# Side-chain replacements in a minibinder against a Caenorhabditis MSP domain

The binder covered a surface of strands, loops and a short helical stretch on an MSP domain-containing protein from Caenorhabditis. Exposed hydrophobic side chains lay there among charged and polar ones.

Target: MSLTVEPASCTIPANGGSSNLKILNSGTDKLIFKIKSSNNKDYRIQPVFGNVDPSESKEVTVIRLSGLPKEDKIVIHFDTAPVDASDASTAFATVTTAGTFTIPMSAT

Starting binder, 90 residues: SIMLKKFIEALEKLKKKLPKKFAIEIDEDEYYVIGVYFVDGKNIDQYNIYIPKDASNEEIRKAIKEVVDFFNKFSDELKELLKKLEAVEN

The predicted pose of the binder on its target:
Amino acid sequence: MSLTVEPASCTIPANGGSSNLKILNSGTDKLIFKIKSSNNKDYRIQPVFGNVDPSESKEVTVIRLSGLPKEDKIVIHFDTAPVDASDASTAFATVTTAGTFTIPMSAT
Amino acid sequence: SIMLKKFIEALEKLKKKLPKKFAIEIDEDEYYVIGVYFVDGKNIDQYNIYIPKDASNEEIRKAIKEVVDFFNKFSDELKELLKKLEAVEN
């Protein structure tokens, strides 16, 4: 189970801007993920919940609303997706026990 | 607020009754972050709603409408389930 995210850190204008993250699944299992922010006042993330197939990547848009310069973080929680899930709630229900990936966010 | 409490409770109840292709995920920190989604094979439609815990009733009514509109976009069969969610805005 192997998940990486690029870039490893981000700088974004404090008065507003957008940036993209790329979640890469280099493993052999489908992964589910949930993305948390330490600053939900100023950041909007899309998608917040999702999945990524083996050898695929997923683009995540990070939008910063206007706010004061601040150091924050975005944390991607991930786990293996249920095999043969026919239920959408099962496909996105279990997140947070297998791993995390943290991205420092600097707004200047 | 009382309306926000009722909204989250209604979402939790709806989450448990949704057909298999639909889901709601709620993450709570300083904000409620609500994901609603529809899965059809490999196709996933998702919408995310951010609600501060001090949200006004108007912000909550807007969020209710966004959830209702999302689910109605994909199915006529959810109308009855959605009525309890819509009732929160009163």

All structures and binding outcomes were computed, and none was measured. Each mutant was built from and compared with the reference, the best design up to that point. Replacements always refer to binder residues.

## 1. D29I+Y37F

Binder loop residue D29 grazed target K36 and S37, while Y37, on the second strand, rested on target F92. The pair gave a predicted loss and was dropped. I29 met target N40, and F37 touched target F49 and F92. These added contacts did not explain the loss, and neither replacement was tested alone.

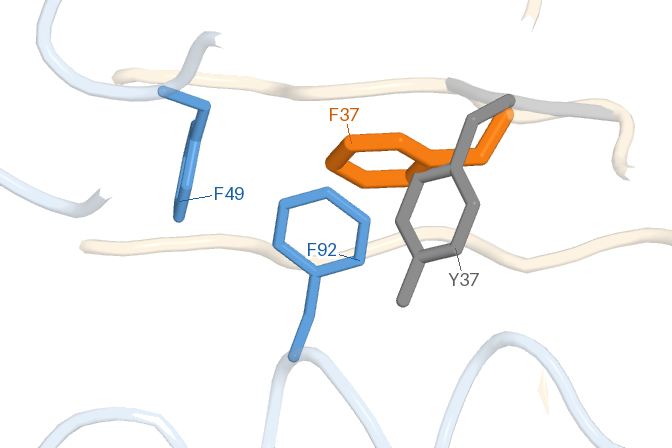
Y37F near target F49 and F92, with the old side chain overlaid in gray, the new one in orange and target residues in blue. The close-ups each come from a single predicted structure, whose polar contacts are dashed; the text counts only contacts that most of the models share.

## 2. D27S

On the binder's first strand, D27 lay against target K34 and formed salt bridges with it and target K36. Computed binding went down, and the reference stood. S27 had no steady partner, and the binder shifted, gaining some contacts but losing others with target V48, F49 and F92. The carboxylate probably helped hold the strand beside the lysines.

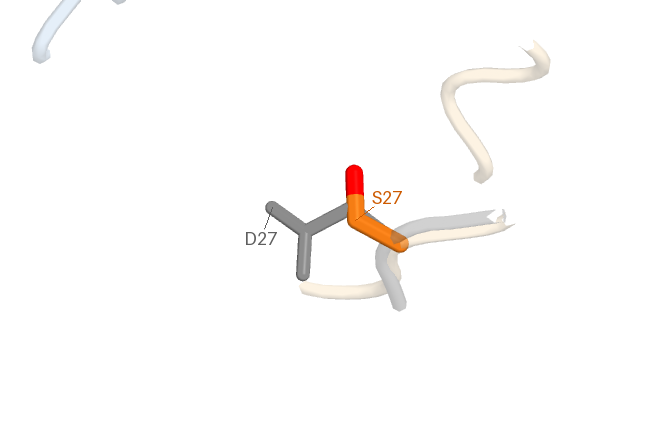
D27S with the old binder overlaid on the new pose and no target residue near enough to show.

## 3. Y31E

Binder loop residue Y31 leaned on target N40 and K41. The mutant was expected to be a weaker binder and was set aside. E31 touched only target N40, suggesting that a broad ring suited the nearby lysine better than an opposite charge did.

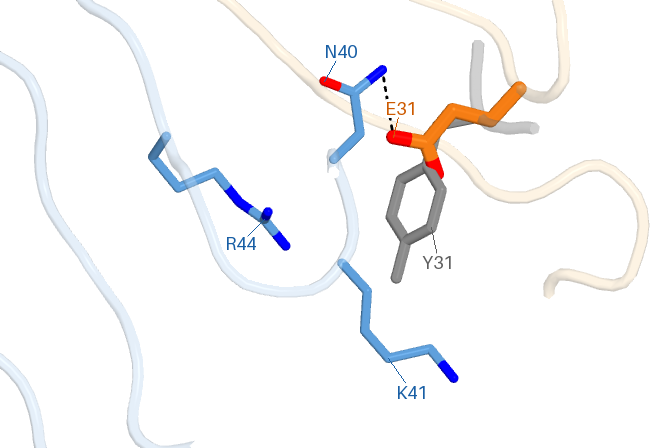
Y31E beside target N40, K41 and R44.

## 4. E25D

E25, on the binder's first strand, lay against target F49 and F92. Shortening it produced a large predicted loss, so glutamate stayed. No reliable pose emerged. In this design, the extra methylene may have been needed to reach the two rings.

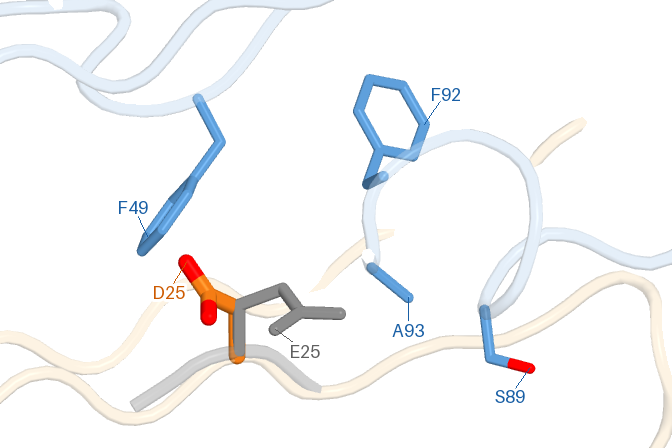
E25D placed on the earlier pose, near target F49, S89, F92 and A93.

## 5. Y50L

On the binder's third strand, Y50 contacted target N40, R44 and V48 and hydrogen-bonded to the backbone of target I45. Computed binding fell sharply, and the mutant was discarded. Its placement was uncertain, plausibly because leucine offered neither the flat ring nor the hydroxyl.

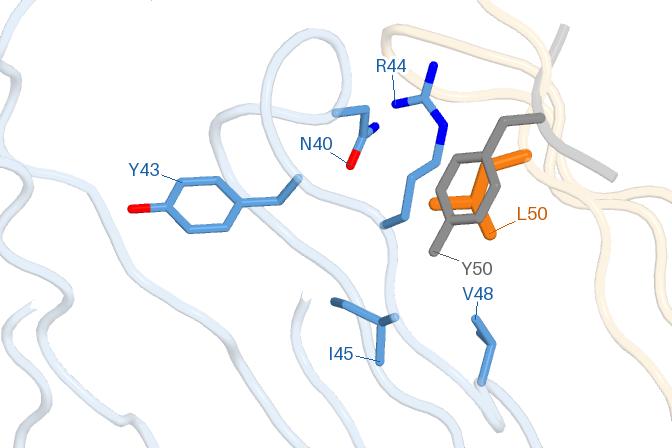
Y50L among target N40, Y43, R44, I45 and V48.

## 6. N48W+Y50Q

Binder N48, also on the third strand, touched target V48, while Y50 bonded to the target I45 backbone. Replacing both was expected to hurt greatly, and neither was kept. The complex had no dependable arrangement. Losing the tyrosine may have been enough, leaving the tryptophan's effect unknown.

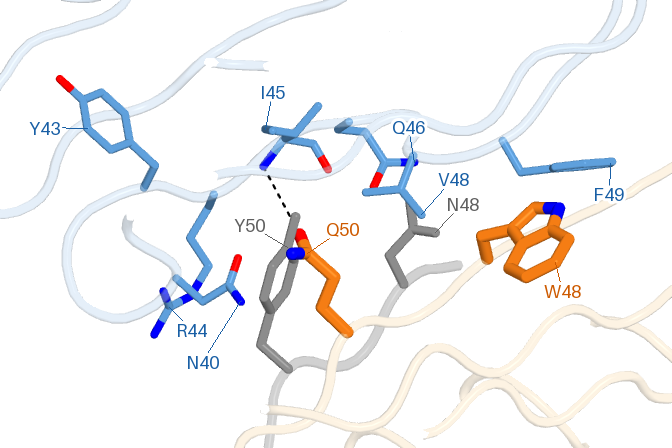
N48W+Y50Q near target N40, R44, I45 and V48.

## 7. Y31W

Binder Y31 rested against target N40 and K41. Tryptophan brought a predicted gain, and this mutant became the reference. W31 kept both partners. Its larger ring probably covered the asparagine and the lysine's hydrocarbon stem more fully, consistent with the poorer prediction for glutamate.

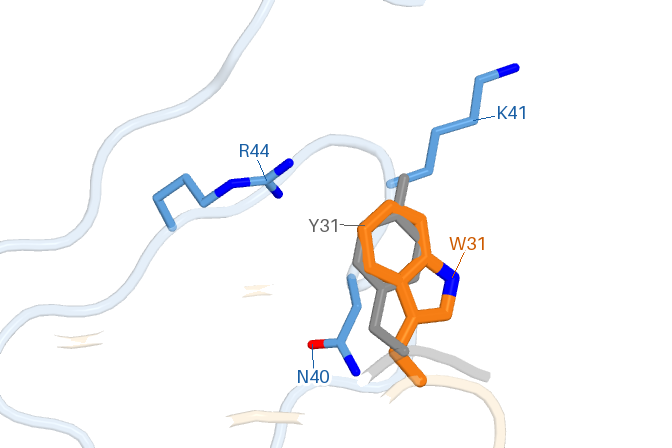
Y31W beside target N40, K41 and R44.

## 8. Y50E

Binder Y50 still touched target N40, R44 and V48 and bonded to the target I45 backbone. The mutant was expected to be a much weaker binder and was rejected. It found no credible pose, so a possible charge pair with the arginine seemed a poor substitute for tyrosine's fit.

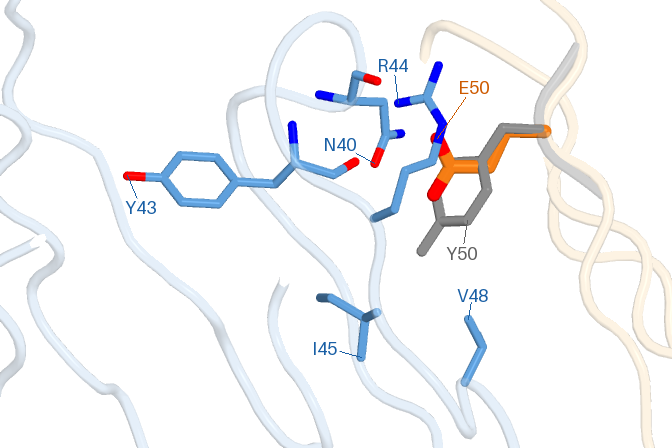
Y50E placed on the earlier pose, near target N40, R44, I45 and V48.

## 9. N48Y+Y50Q

Binder N48 now both touched target V48 and hydrogen-bonded to its backbone, while Y50 retained its bond to target I45. Computed binding dropped steeply, leaving the reference unchanged. The binder could not be placed reliably. As in mutant 6, the missing Y50 obscured any effect of a ring at position 48.

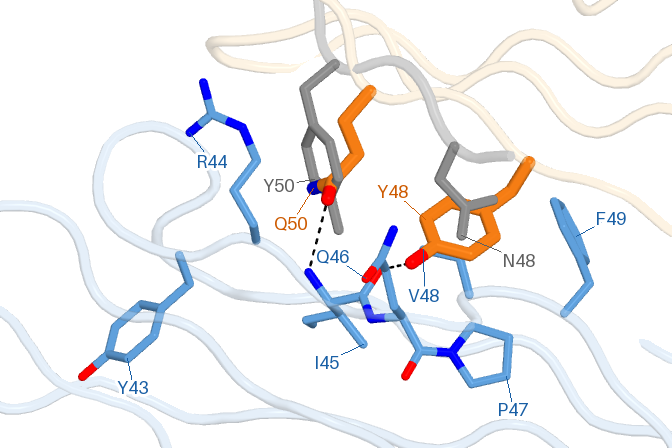
N48Y+Y50Q near target R44, I45, V48 and F49.

## 10. N48I

Binder N48 met both the side chain and the backbone of target V48. Isoleucine was expected to help and was carried forward. I48 lay against the valine without the hydrogen bond, suggesting that a hydrophobic match mattered more here. Elsewhere, binder A23, V33 and K42 gained contacts with target F92, N40 and N51, respectively, while binder D27 lost some packing and D29 lost a salt bridge.

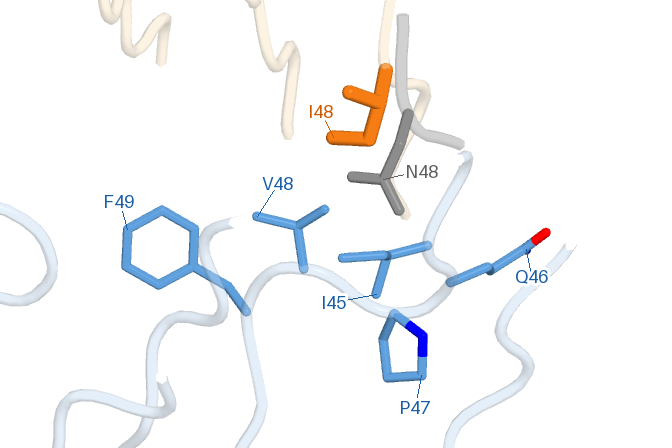
N48I beside target P47, V48 and F49.

## 11. F22Y+I44T

F22, on the binder's first strand, only brushed target A88 and S89, whereas loop residue I44 sat against target G50 and F92. The result was a predicted loss, and both were dropped. Y22 remained peripheral, T44 had no lasting contact, and binder K20 lost its backbone bond to target A88. Reduced hydrophobic cover at position 44 was a plausible cause, though it was not isolated.

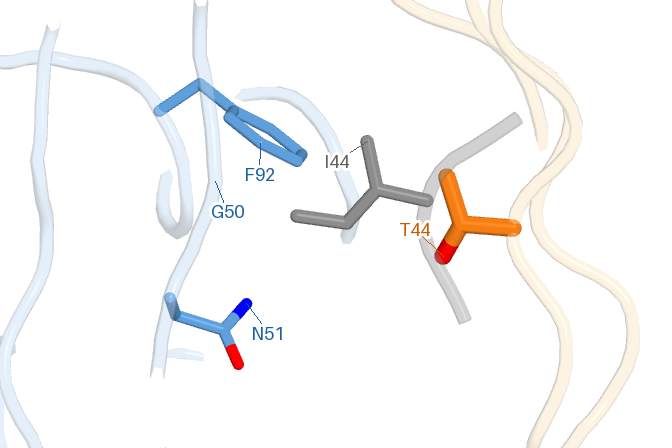
I44T near target G50, N51 and F92.

## 12. Y50W

Binder Y50 lay against target N40 and R44 and bonded to the target I45 backbone. Computed binding went far down, so tyrosine remained. W50 preserved both packing contacts but lacked the hydrogen bond. An aromatic ring alone seemed insufficient, pointing to the precisely placed hydroxyl.

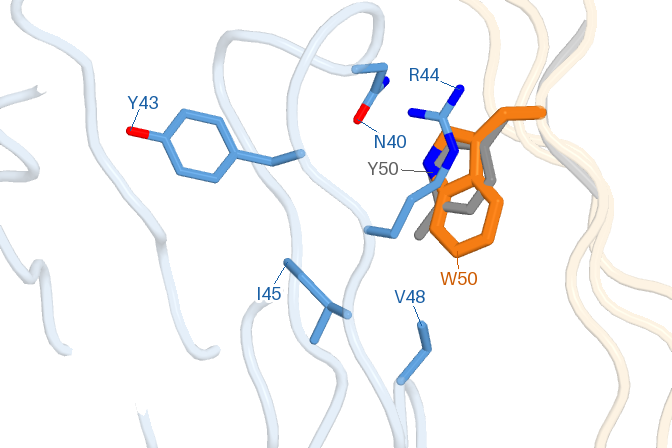
Y50W among target N40, Y43, R44, I45 and V48.

## 13. Y50Q

This time binder Y50, with its contacts to target N40, R44 and I45, was changed to glutamine alone. A large predicted loss ruled it out. No convincing pose formed. Glutamine can donate a hydrogen bond, but presumably lacked the reach and rigidity needed here.

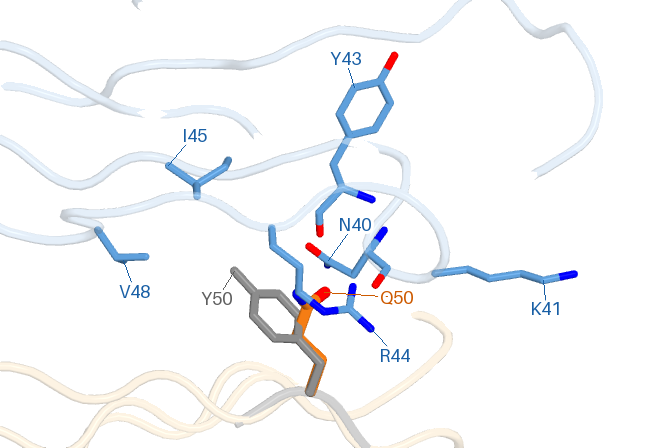
Y50Q placed on the earlier pose, near target N40, R44, I45 and V48.

## 14. E25D

Binder E25 still rested on target F49 and F92, in a reference that now carried Y31W+N48I. Computed binding went up, and the mutant became the reference. D25 kept target F92 and formed a salt bridge with target K34. The same replacement had caused a large predicted loss in mutant 4. The intervening changes may have settled the binder so that the shorter acid could pair with the lysine.

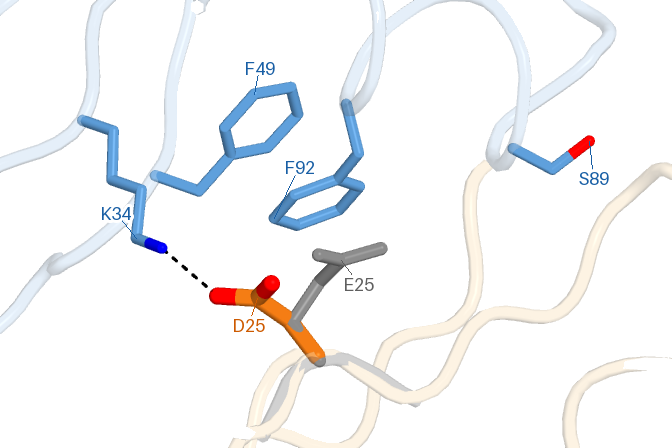
E25D near target K34, F49, S89 and F92.

## 15. D27Y

Binder D27 formed a salt bridge with target K34. Tyrosine was expected to hurt badly and was not retained. Y27 lay against target K36 instead. As with serine, the lost negative charge was the likely cause, and new packing did not appear to compensate.

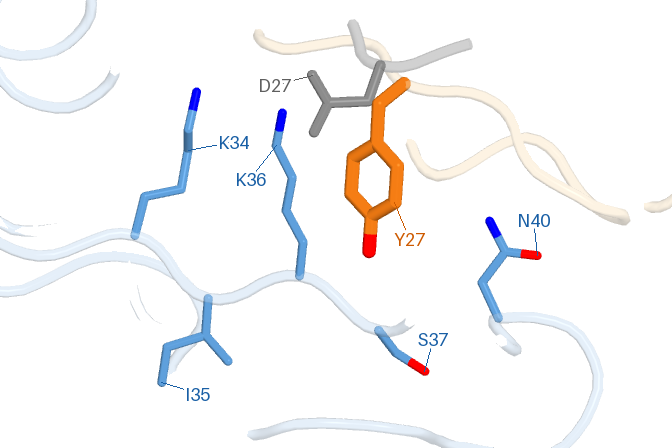
D27Y near target K34, K36, S37 and N40.

## 16. V39M+D45P

Of these two binder loop residues, V39 touched target A88 and D45 had no steady partner. The mutant was expected to be a stronger binder and took over as the reference. M39 reached target F49, S86, A88 and F92, while P45 made no regular contact. The long, flexible methionine probably filled the hydrophobic patch better, but proline might also have stiffened the loop, and their effects were not separated.

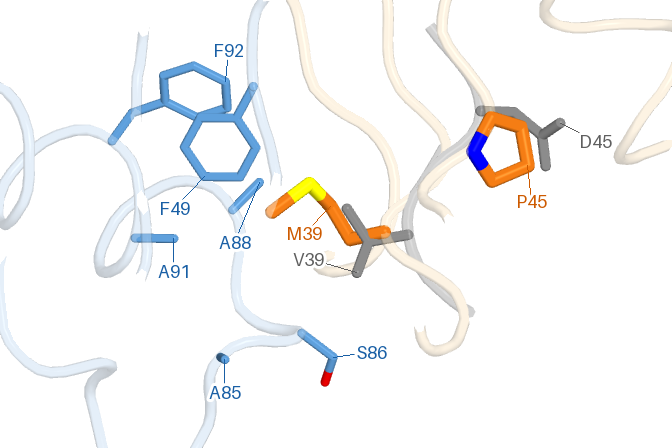
V39M+D45P with target F49, S86, A88 and F92.

## 17. K20H+Y50L

Binder loop residue K20 paired with target D84, touched target D87 and made a backbone bond to target A88. Binder Y50 contacted target R44 and the I45 backbone. The predicted loss was large, and the reference held. No trustworthy pose was found. Y50L alone had behaved similarly, so little could be inferred about histidine.

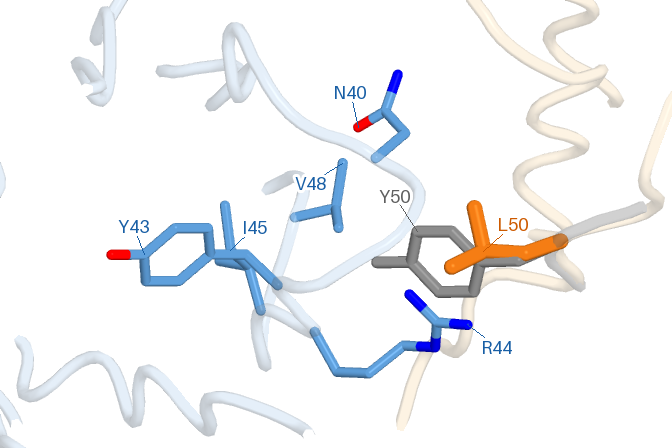
Y50L placed on the earlier pose, near target N40, R44, I45 and V48.

## 18. K20R+D27H

Binder K20 and D27 formed salt bridges with target D84 and K34, respectively. Computed binding declined, and the pair was not adopted. R20 kept the lysine's contacts and added a salt bridge to target D87, while H27 traded its charge pair for packing on target K36. Removing that acid fitted the earlier predicted losses at position 27, although arginine's own effect remained unknown.

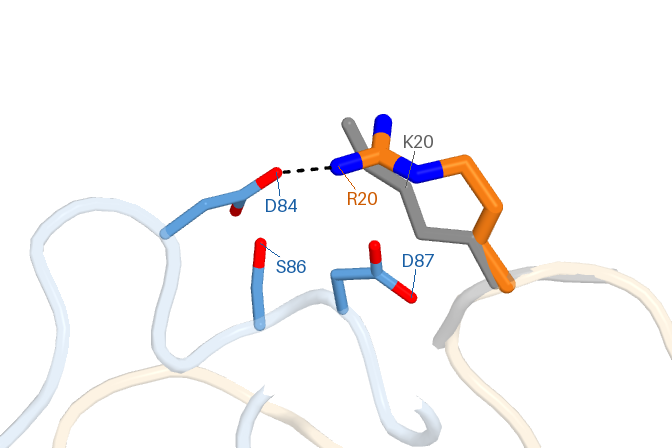
K20R beside target D84, S86 and D87.

## The best design

Mutant 16, carrying E25D+Y31W+V39M+D45P+N48I, was the best overall. It had a confidently modelled interface and was expected to be a much stronger binder than the starting design.

Final binder: SIMLKKFIEALEKLKKKLPKKFAIDIDEDEWYVIGVYFMDGKNIPQYIIYIPKDASNEEIRKAIKEVVDFFNKFSDELKELLKKLEAVEN

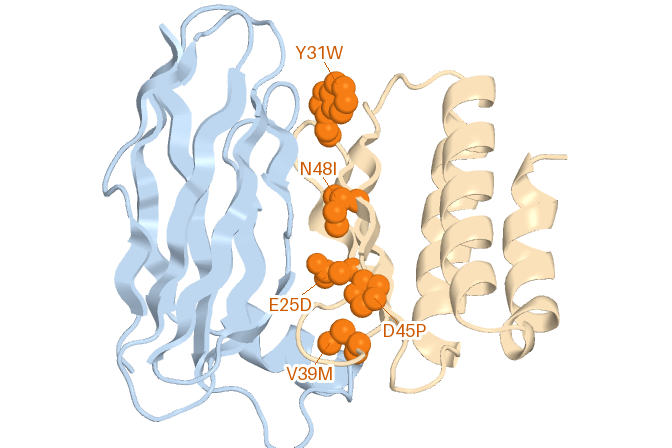
The whole final complex, with the target pale blue, the binder pale orange and the changed side chains as orange spheres.

## What the predictions favored

The clearest preference was for tyrosine at binder position 50, lying against target R44 and bonding to the target I45 backbone. Leucine, glutamate, glutamine and tryptophan each gave a large predicted loss. Binder position 27 favored an acid facing target K34. Aspartate at position 25 shared that lysine, but was expected to help only in the design already carrying Y31W+N48I.

The predictions also favored tryptophan at binder position 31 against target K41, and isoleucine at 48 against target V48. Target F49 and F92 were covered by binder A23, Y37, I44 and M39, the last introduced together with P45. At the edges, binder K20 and K42 paired with target D84 and E56, though neither was tested alone.

The changes to avoid were replacing binder Y50, removing the charge at 27, exchanging the ring at 31 for an acid and, less certainly, placing a small polar residue at 44.